Biochemist: The target is an HK97 gp10 family phage protein from Aeromonas: MPGGLSRKRRARAINVTGLSESVDAFKALPATIRKQLVAAVNDVATATRSDMVNRIAADGFNTASVRARIRLDKANASNDVATISLDLKKIPFSRVKFASQRTDGTGTRASVWVLRGGKRVQVYGFINPYGKKRRPMIRYAKAGKPRLVMAGGVGLRGWWNDIITEQFLDELQANLASTFTRRVT

The starting minibinder is: MKKFEEMSLKEQLELFFEKNKGLKEAVKKAPKPVTIKSDKGELKIAFSIEGFLLNAMKEWFKKQE

Backbone model:
């Protein structure tokens, strides 16, 4: 952790300030300036979350289900940090408009496909690299009874990784700079 | 002359940045948001005003003493 900045302490500001120094200096600002700093951070974070939800929903995901997986924690008077977090809980395929299942003619291979970035991709494969009969089977035990079912949903990690590129972060940095400049000049 | 507390928000900001020119330049180069990955697979982006901005403010407040 100290060799690298923590998640809040790893904001690449540690070489010039520590987290406690940042909080102390932030609290010492005139209230009017501090409010503008908080507002600027929250403006960008809010717009960013909306953009991410919209990009993911464009692949056919139920929008409310996506919103439930992308949480915004706003900055406040005590802390100039807002966070956007990804909940990895899978979204059921019933809430994914373009999800489809394919099986081969023998029924020994099955796969599930969805849109990702507008392209059809396989999210569950019927090929188990470690088994002789490769199937996209998930063992699910409920009330002690084993069930073999197709995987029931898909997590958004892949979509998050596709969106959160260096270019995306650079654009976000520019948005922060322009928003903050507008609010304080 | 107006007192600082009697100034409008815009006037207060203009005075503050006039006395803290390094801070005004730092505002133009906001820190890059930081990605965070936990061992449990949690994924986060953190949006903050970085230490360069806060350091300039600390220097400004020292001068007010």
């Amino acid at each position: 952790m100290p060799g690298g900045l923590s998640r809040k302490r790893r904001a690449r500001a540690i070489n010039v300030t520590g987290l406690s120094e940042s909080v102390d200096a932030f609290k010492a600002l005139p209230a009017t300036i501090r409010k503008q700093l908080v507002a600027a951070v929250n403006d960008v974070a809010t717009a960013t979350r909306s953009d991410m939800v919209n990009r993911i929903a464009a692949d056919g995901f139920n929008t409310a289900s996506v919103r439930a997986r992308i949480r915004l924690d706003k900055a406040n008077a005590s802390n100039d940090v807002a966070t956007i977090s990804l909940d990895l809980k899978k979204i059921p395929f019933s809430r994914v408009k373009f999800a489809s299942q394919r099986t081969d003619g023998t029924g020994t291979r099955a796969s599930v496909w969805v849109l990702r970035g507008g392209k059809r991709v396989q999210v569950y494969g019927f090929i188990n690299p470690y088994g002789k009969k490769r199937r996209p089977m998930i063992r699910y035990a409920k009330a002690g009874k084993p069930r073999l079912v197709m995987a029931g949903g898909v997590g958004l990690r892949g979509w998050w990784n596709d969106i959160i590129t260096e270019q995306f972060l650079d654009e976000l940095q520019a948005n922060l700079a322009s928003t903050f400049t507008r609010r304080v000049t | 002359m107006k007192k600082f507390e009697e100034m409008s928000l815009k006037e207060q900001l203009e005075l503050f940045f006039e006395k803290n020119k390094g801070l005004k330049e730092a505002v133009k180069k906001a820190p890059k948001p930081v990605t965070i990955k936990s061992d449990k697979g949690e994924l986060k982006i953190a949006f903050s005003i970085e230490g360069f901005l806060l350091n300039a403010m600390k220097e400004w407040f020292k001068k007010q003493e």

Structural biologist: Every structure and binding outcome here is computed rather than measured.

Biochemist: Consider the binder swaps L43->I + G51->V. Do they raise, lower or preserve binding?

Structural biologist: They lower predicted binding. In the second strand, L43 pairs backbones with target L86 and packs against target W160, while G51 makes no steady contact. The mutant has no reliable pose, and either swap could be responsible.

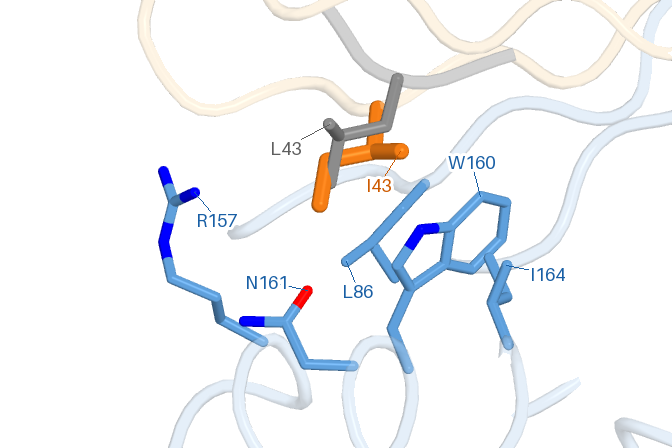
L43->I near target L86, R157 and W160, with the old side chain gray, the new one orange and target residues blue. Dashes in these pictures mark polar contacts in a single prediction; a bond that most other predictions lack is treated as absent in the text.

Biochemist: Does G41->A impair binding?

Structural biologist: Yes, predicted binding falls. This loop glycine only grazes target L88 and R157, yet alanine leaves the pose uncertain. The turn may need glycine's backbone freedom.

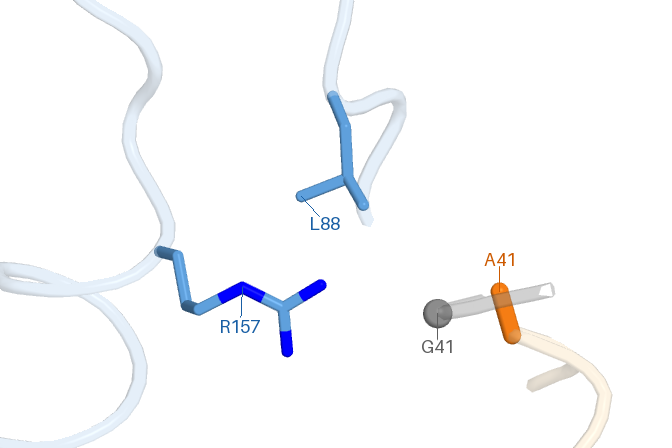
G41->A overlaid on the earlier pose, near target L88 and R157.

Biochemist: Where does K58->F stand against the baseline, our best design so far?

Structural biologist: Behind it, as modelled. K58, in the second helix, merely brushes target A25, and the mutant finds no dependable placement. So little contact doesn't explain the loss.

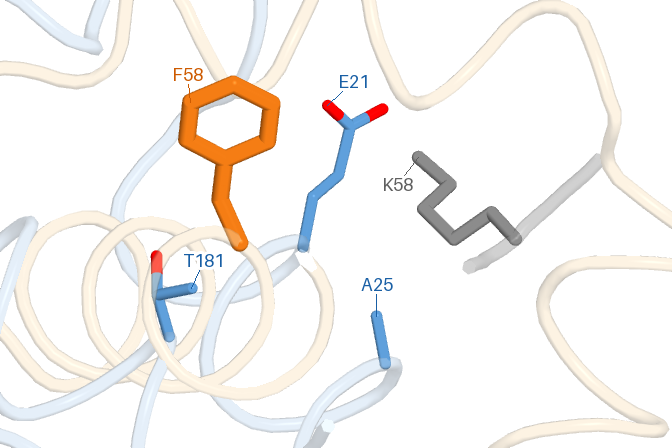
K58->F overlaid on the earlier pose, near target E21 and A25.

Biochemist: Does S8->T + L43->K lose or gain affinity?

Structural biologist: It gains greatly in predicted affinity and becomes the baseline. Loop position 8 has no steady contact either way. K43 keeps leucine's contacts with target L86 and W160, adds a hydrogen bond to target N161, and packs against target R157 despite their like charges. The pose also shifts. Lysine's greasy stem and polar tip plausibly suit this site, but the swaps share the credit.

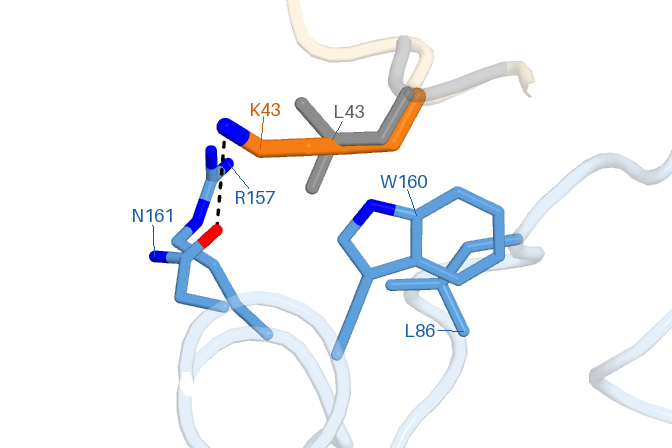
L43->K among target L86, R157, W160 and N161.

Biochemist: What does L9->I + F47->Y do to binding?

Structural biologist: It lowers predicted binding sharply, leaving no trustworthy pose. In the baseline, L9 in the first helix meets target T32, Q36 and V184, and F47 in the second strand sits among target V44, A45, I84 and L172. A hydroxyl may suit that oily pocket poorly, though isoleucine could also be at fault.

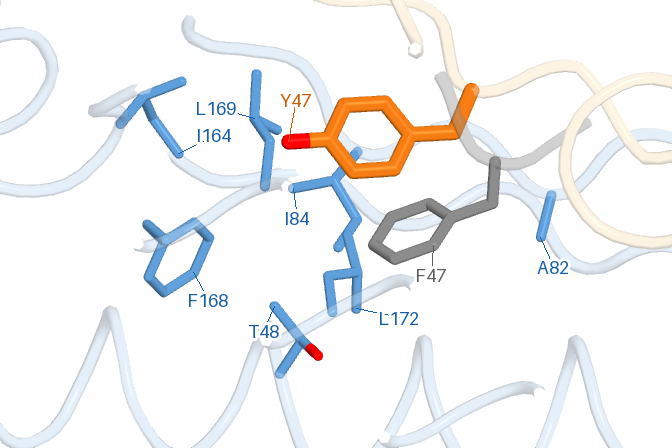
F47->Y near target T48, I84 and L172.

Biochemist: Is binding impaired by E50->Q?

Structural biologist: Yes, severely, in the prediction. E50, in the second helix, hydrogen-bonds to target S22. Glutamine removes a like charge near target D80 but holds no steady contact, and the pose shifts, costing binder Q12 its bond to target T32. The carboxylate may help position the binder.

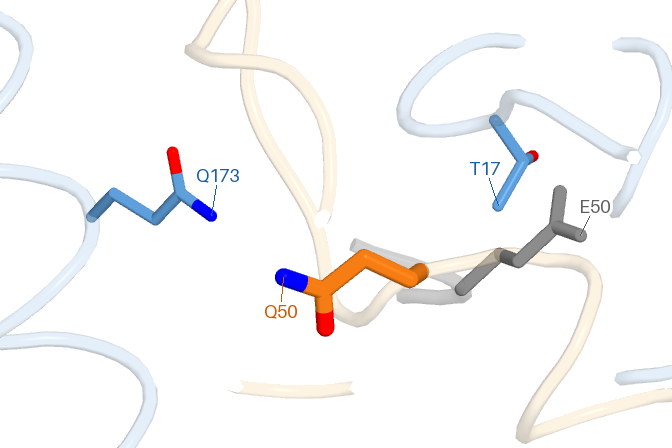
E50->Q near target T17 and Q173, with the old binder overlaid on the new pose.

Biochemist: Where does I45->A stand?

Structural biologist: Far behind the baseline in predicted binding. I45 pairs backbones with target I84 and packs against target W160 and I164. Alanine gives no settled pose, probably because a methyl cannot cover that hydrophobic patch.

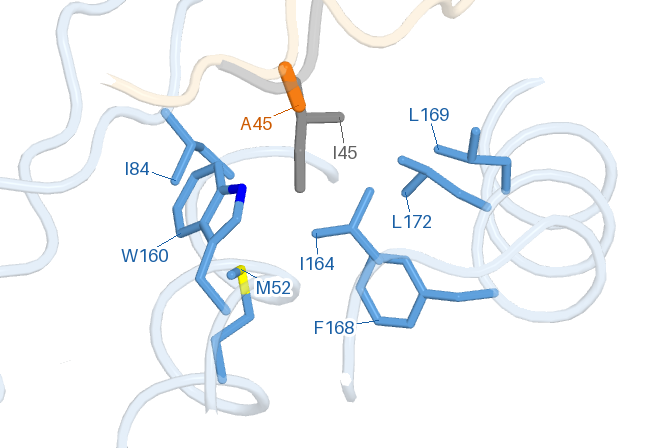
I45->A near target I84, W160 and I164.

Biochemist: Is affinity lost or gained with Q12->F + K44->H?

Structural biologist: Much is lost, as computed. Q12, in the first helix, hydrogen-bonds to target T32, and strand residue K44 rests on target S85. Phenylalanine cannot make that bond, but without a credible pose the two effects stay entangled.

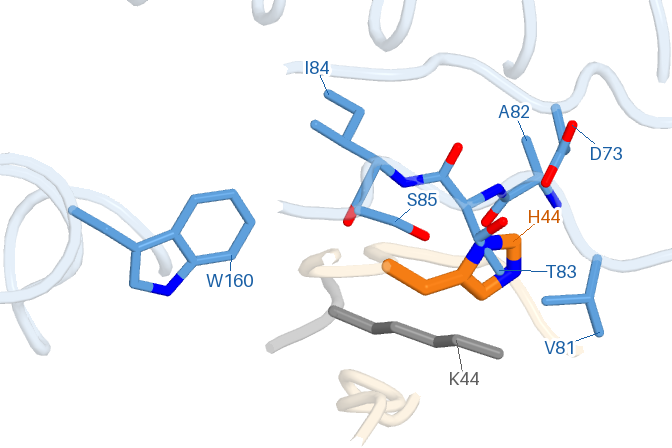
K44->H overlaid on the earlier pose, near target T83 and S85.

Biochemist: Take K10->Y + I36->N. Is binding raised, lowered or preserved?

Structural biologist: Greatly lowered, in the model, with no reliable pose. Helical K10 just skims target V184, whereas I36, in the first strand, packs against target I164 and L169. A polar amide on that greasy surface is a plausible cause, though it isn't tested alone.

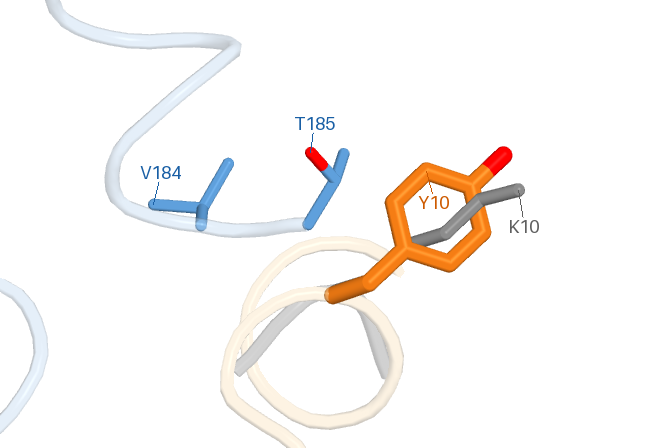
K10->Y near target V184 and T185.

Biochemist: Does L9->F impair binding?

Structural biologist: Yes, the predicted loss is large, and the pose becomes uncertain. Leucine's niche between target T32, Q36 and V184 may be shape-selective, which would also fit the earlier mutant containing isoleucine.

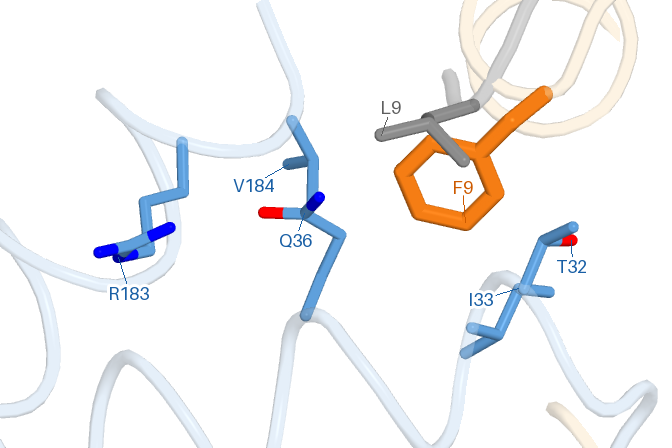
L9->F near target T32, Q36 and V184.

Biochemist: How does K43->L + E50->I compare with the baseline?

Structural biologist: It is predicted to trail far behind, with no dependable placement. Neither replacement can make the old side-chain hydrogen bonds, from K43 to target N161 and from E50 to target S22. Either loss could matter.

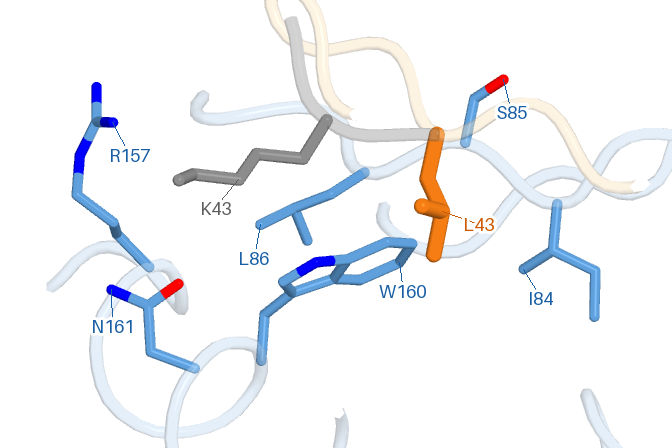
K43->L overlaid on the earlier pose, near target R157, W160 and N161.

Biochemist: Does K43->T lose or gain affinity?

Structural biologist: It loses heavily in predicted affinity. The pose shifts, and threonine only brushes target L86 and L88, giving up the backbone pairing and the contacts with target W160 and N161. Lysine's reach appears important.

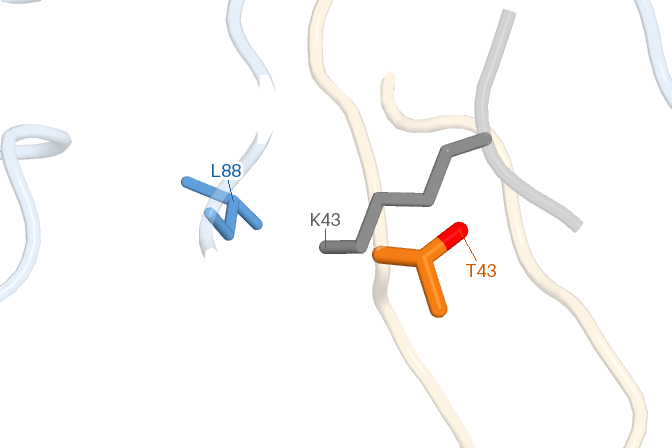
K43->T near target L88, with the old binder overlaid on the new pose.

Biochemist: Consider L54->M. What happens to binding?

Structural biologist: Predicted binding drops steeply. L54, in the second helix, packs against target S22, while methionine only grazes target S22 and L37. The pose shifts, breaking the hydrogen bonds of binder Q12 and K43. Leucine's branched shape may seat the helix better.

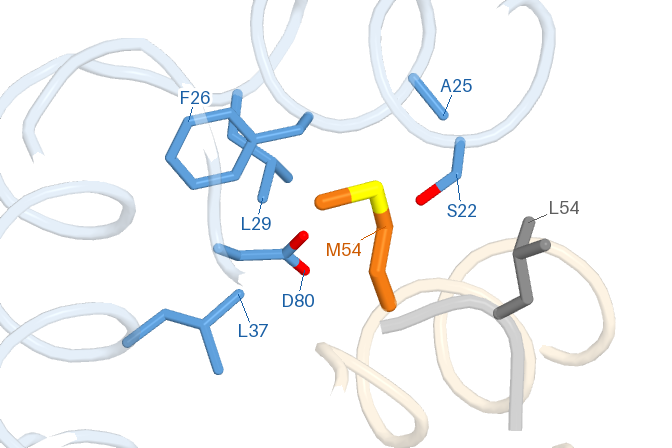
L54->M near target S22, F26 and L37.

Biochemist: Does S38->E impair binding?

Structural biologist: No, it improves predicted binding and becomes the baseline. Neither residue at this first-strand position steadily touches the target, and binder K43 even loses its packing against target L86. The contacts don't explain the gain.

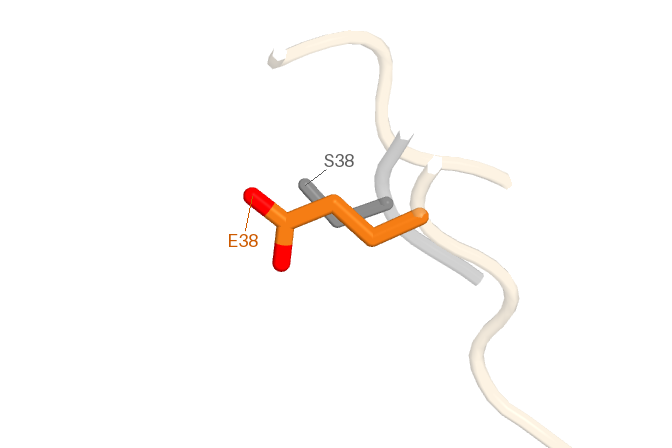
S38->E, with no target residue close enough to be drawn.

Biochemist: Where does F47->M stand?

Structural biologist: Far behind the baseline, as modelled. Methionine keeps the backbone pairing with target A82 and the packing on target I84 and L172, but loses target V41 and T48. A new salt bridge from binder E38 to target R157 doesn't compensate. The pocket seems to prefer a broad, nonpolar ring.

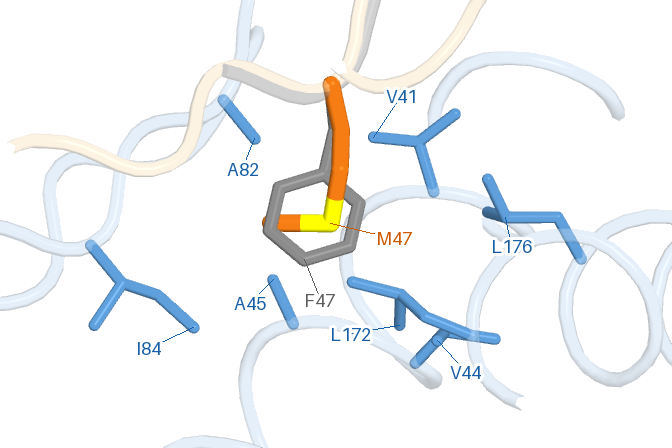
F47->M near target V41, I84 and L172.

Biochemist: Is affinity lost or gained with F52->I?

Structural biologist: Gained, in the prediction, so this becomes the baseline. In the second helix, isoleucine keeps phenylalanine's contacts with target L37, L176 and F180, trading target A177 for V41. Binder F47 now reaches target L176, and binder I49 reaches target R34. The smaller side chain may let its neighbors settle closer.

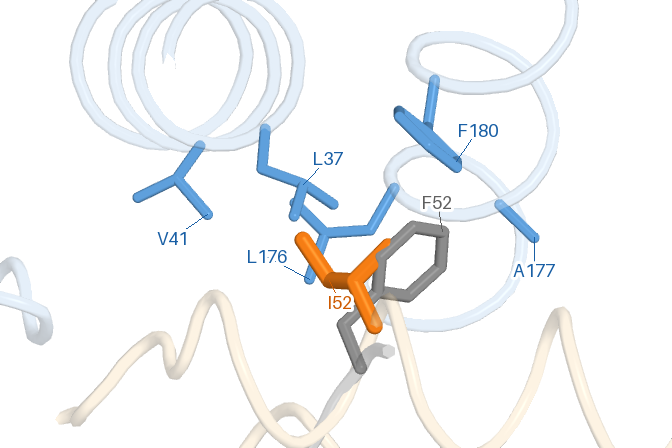
F52->I among target L37, V41, L176, A177 and F180.

Biochemist: Does L23->Y + P31->W raise, lower or preserve binding?

Structural biologist: It lowers predicted binding greatly, leaving no credible pose. L23, in the first helix, packs against target E21 and S22, and loop residue P31 skims target L19. Added bulk or the loss of proline's rigidity could be responsible, but the swaps aren't separated.

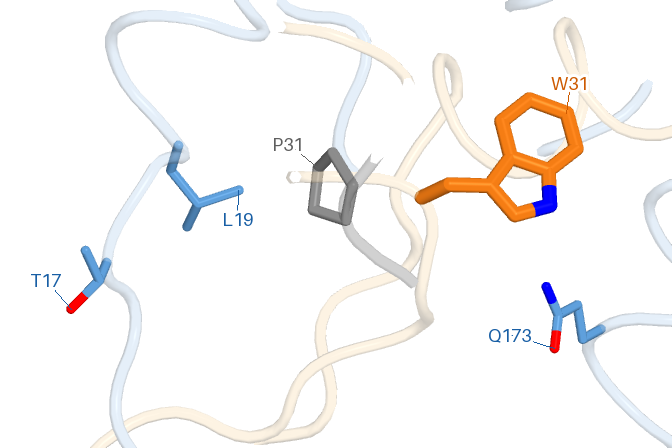
P31->W near target T17, L19 and Q173.

Biochemist: Which design is best overall?

Structural biologist: The one carrying S8->T + S38->E + L43->K + F52->I, predicted to bind far better than the start, with a confidently modelled interface: MKKFEEMTLKEQLELFFEKNKGLKEAVKKAPKPVTIKEDKGEKKIAFSIEGILLNAMKEWFKKQE

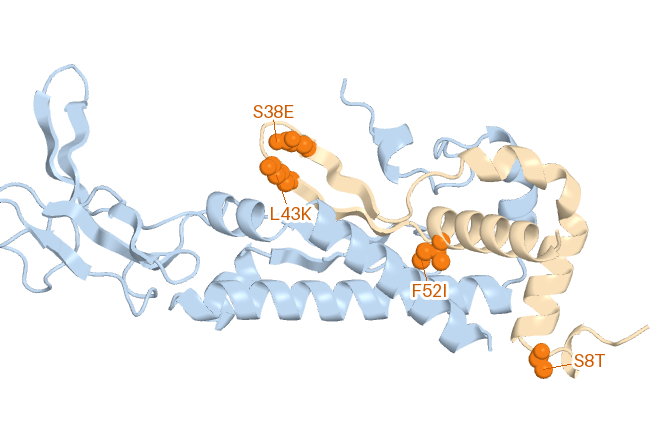
The final complex, with the target pale blue, the binder pale orange and side chains that differ from the start as orange spheres.

Biochemist: What does this target want from a binder?

Structural biologist: The predictions favor a strand that pairs with the target backbone at A82, I84 and L86. Along it, the binder needs lysine's reach at 43 toward target W160 and N161, a substantial hydrophobe at 45, and phenylalanine at 47 in the pocket by target L172.

They also favor aliphatic packing from binder I49 and I52 around target L37 and V41, and from binder I36 on target I164 and L169, with L9 and Q12 meeting target T32. Glutamate is preferred at binder positions 38 and 50, though the reason at 38 is unclear.

On the binder, the models argue against shortening 43 or 45, methionine at 47 or 54, phenylalanine at 9 or 58, and even an added methyl at 41.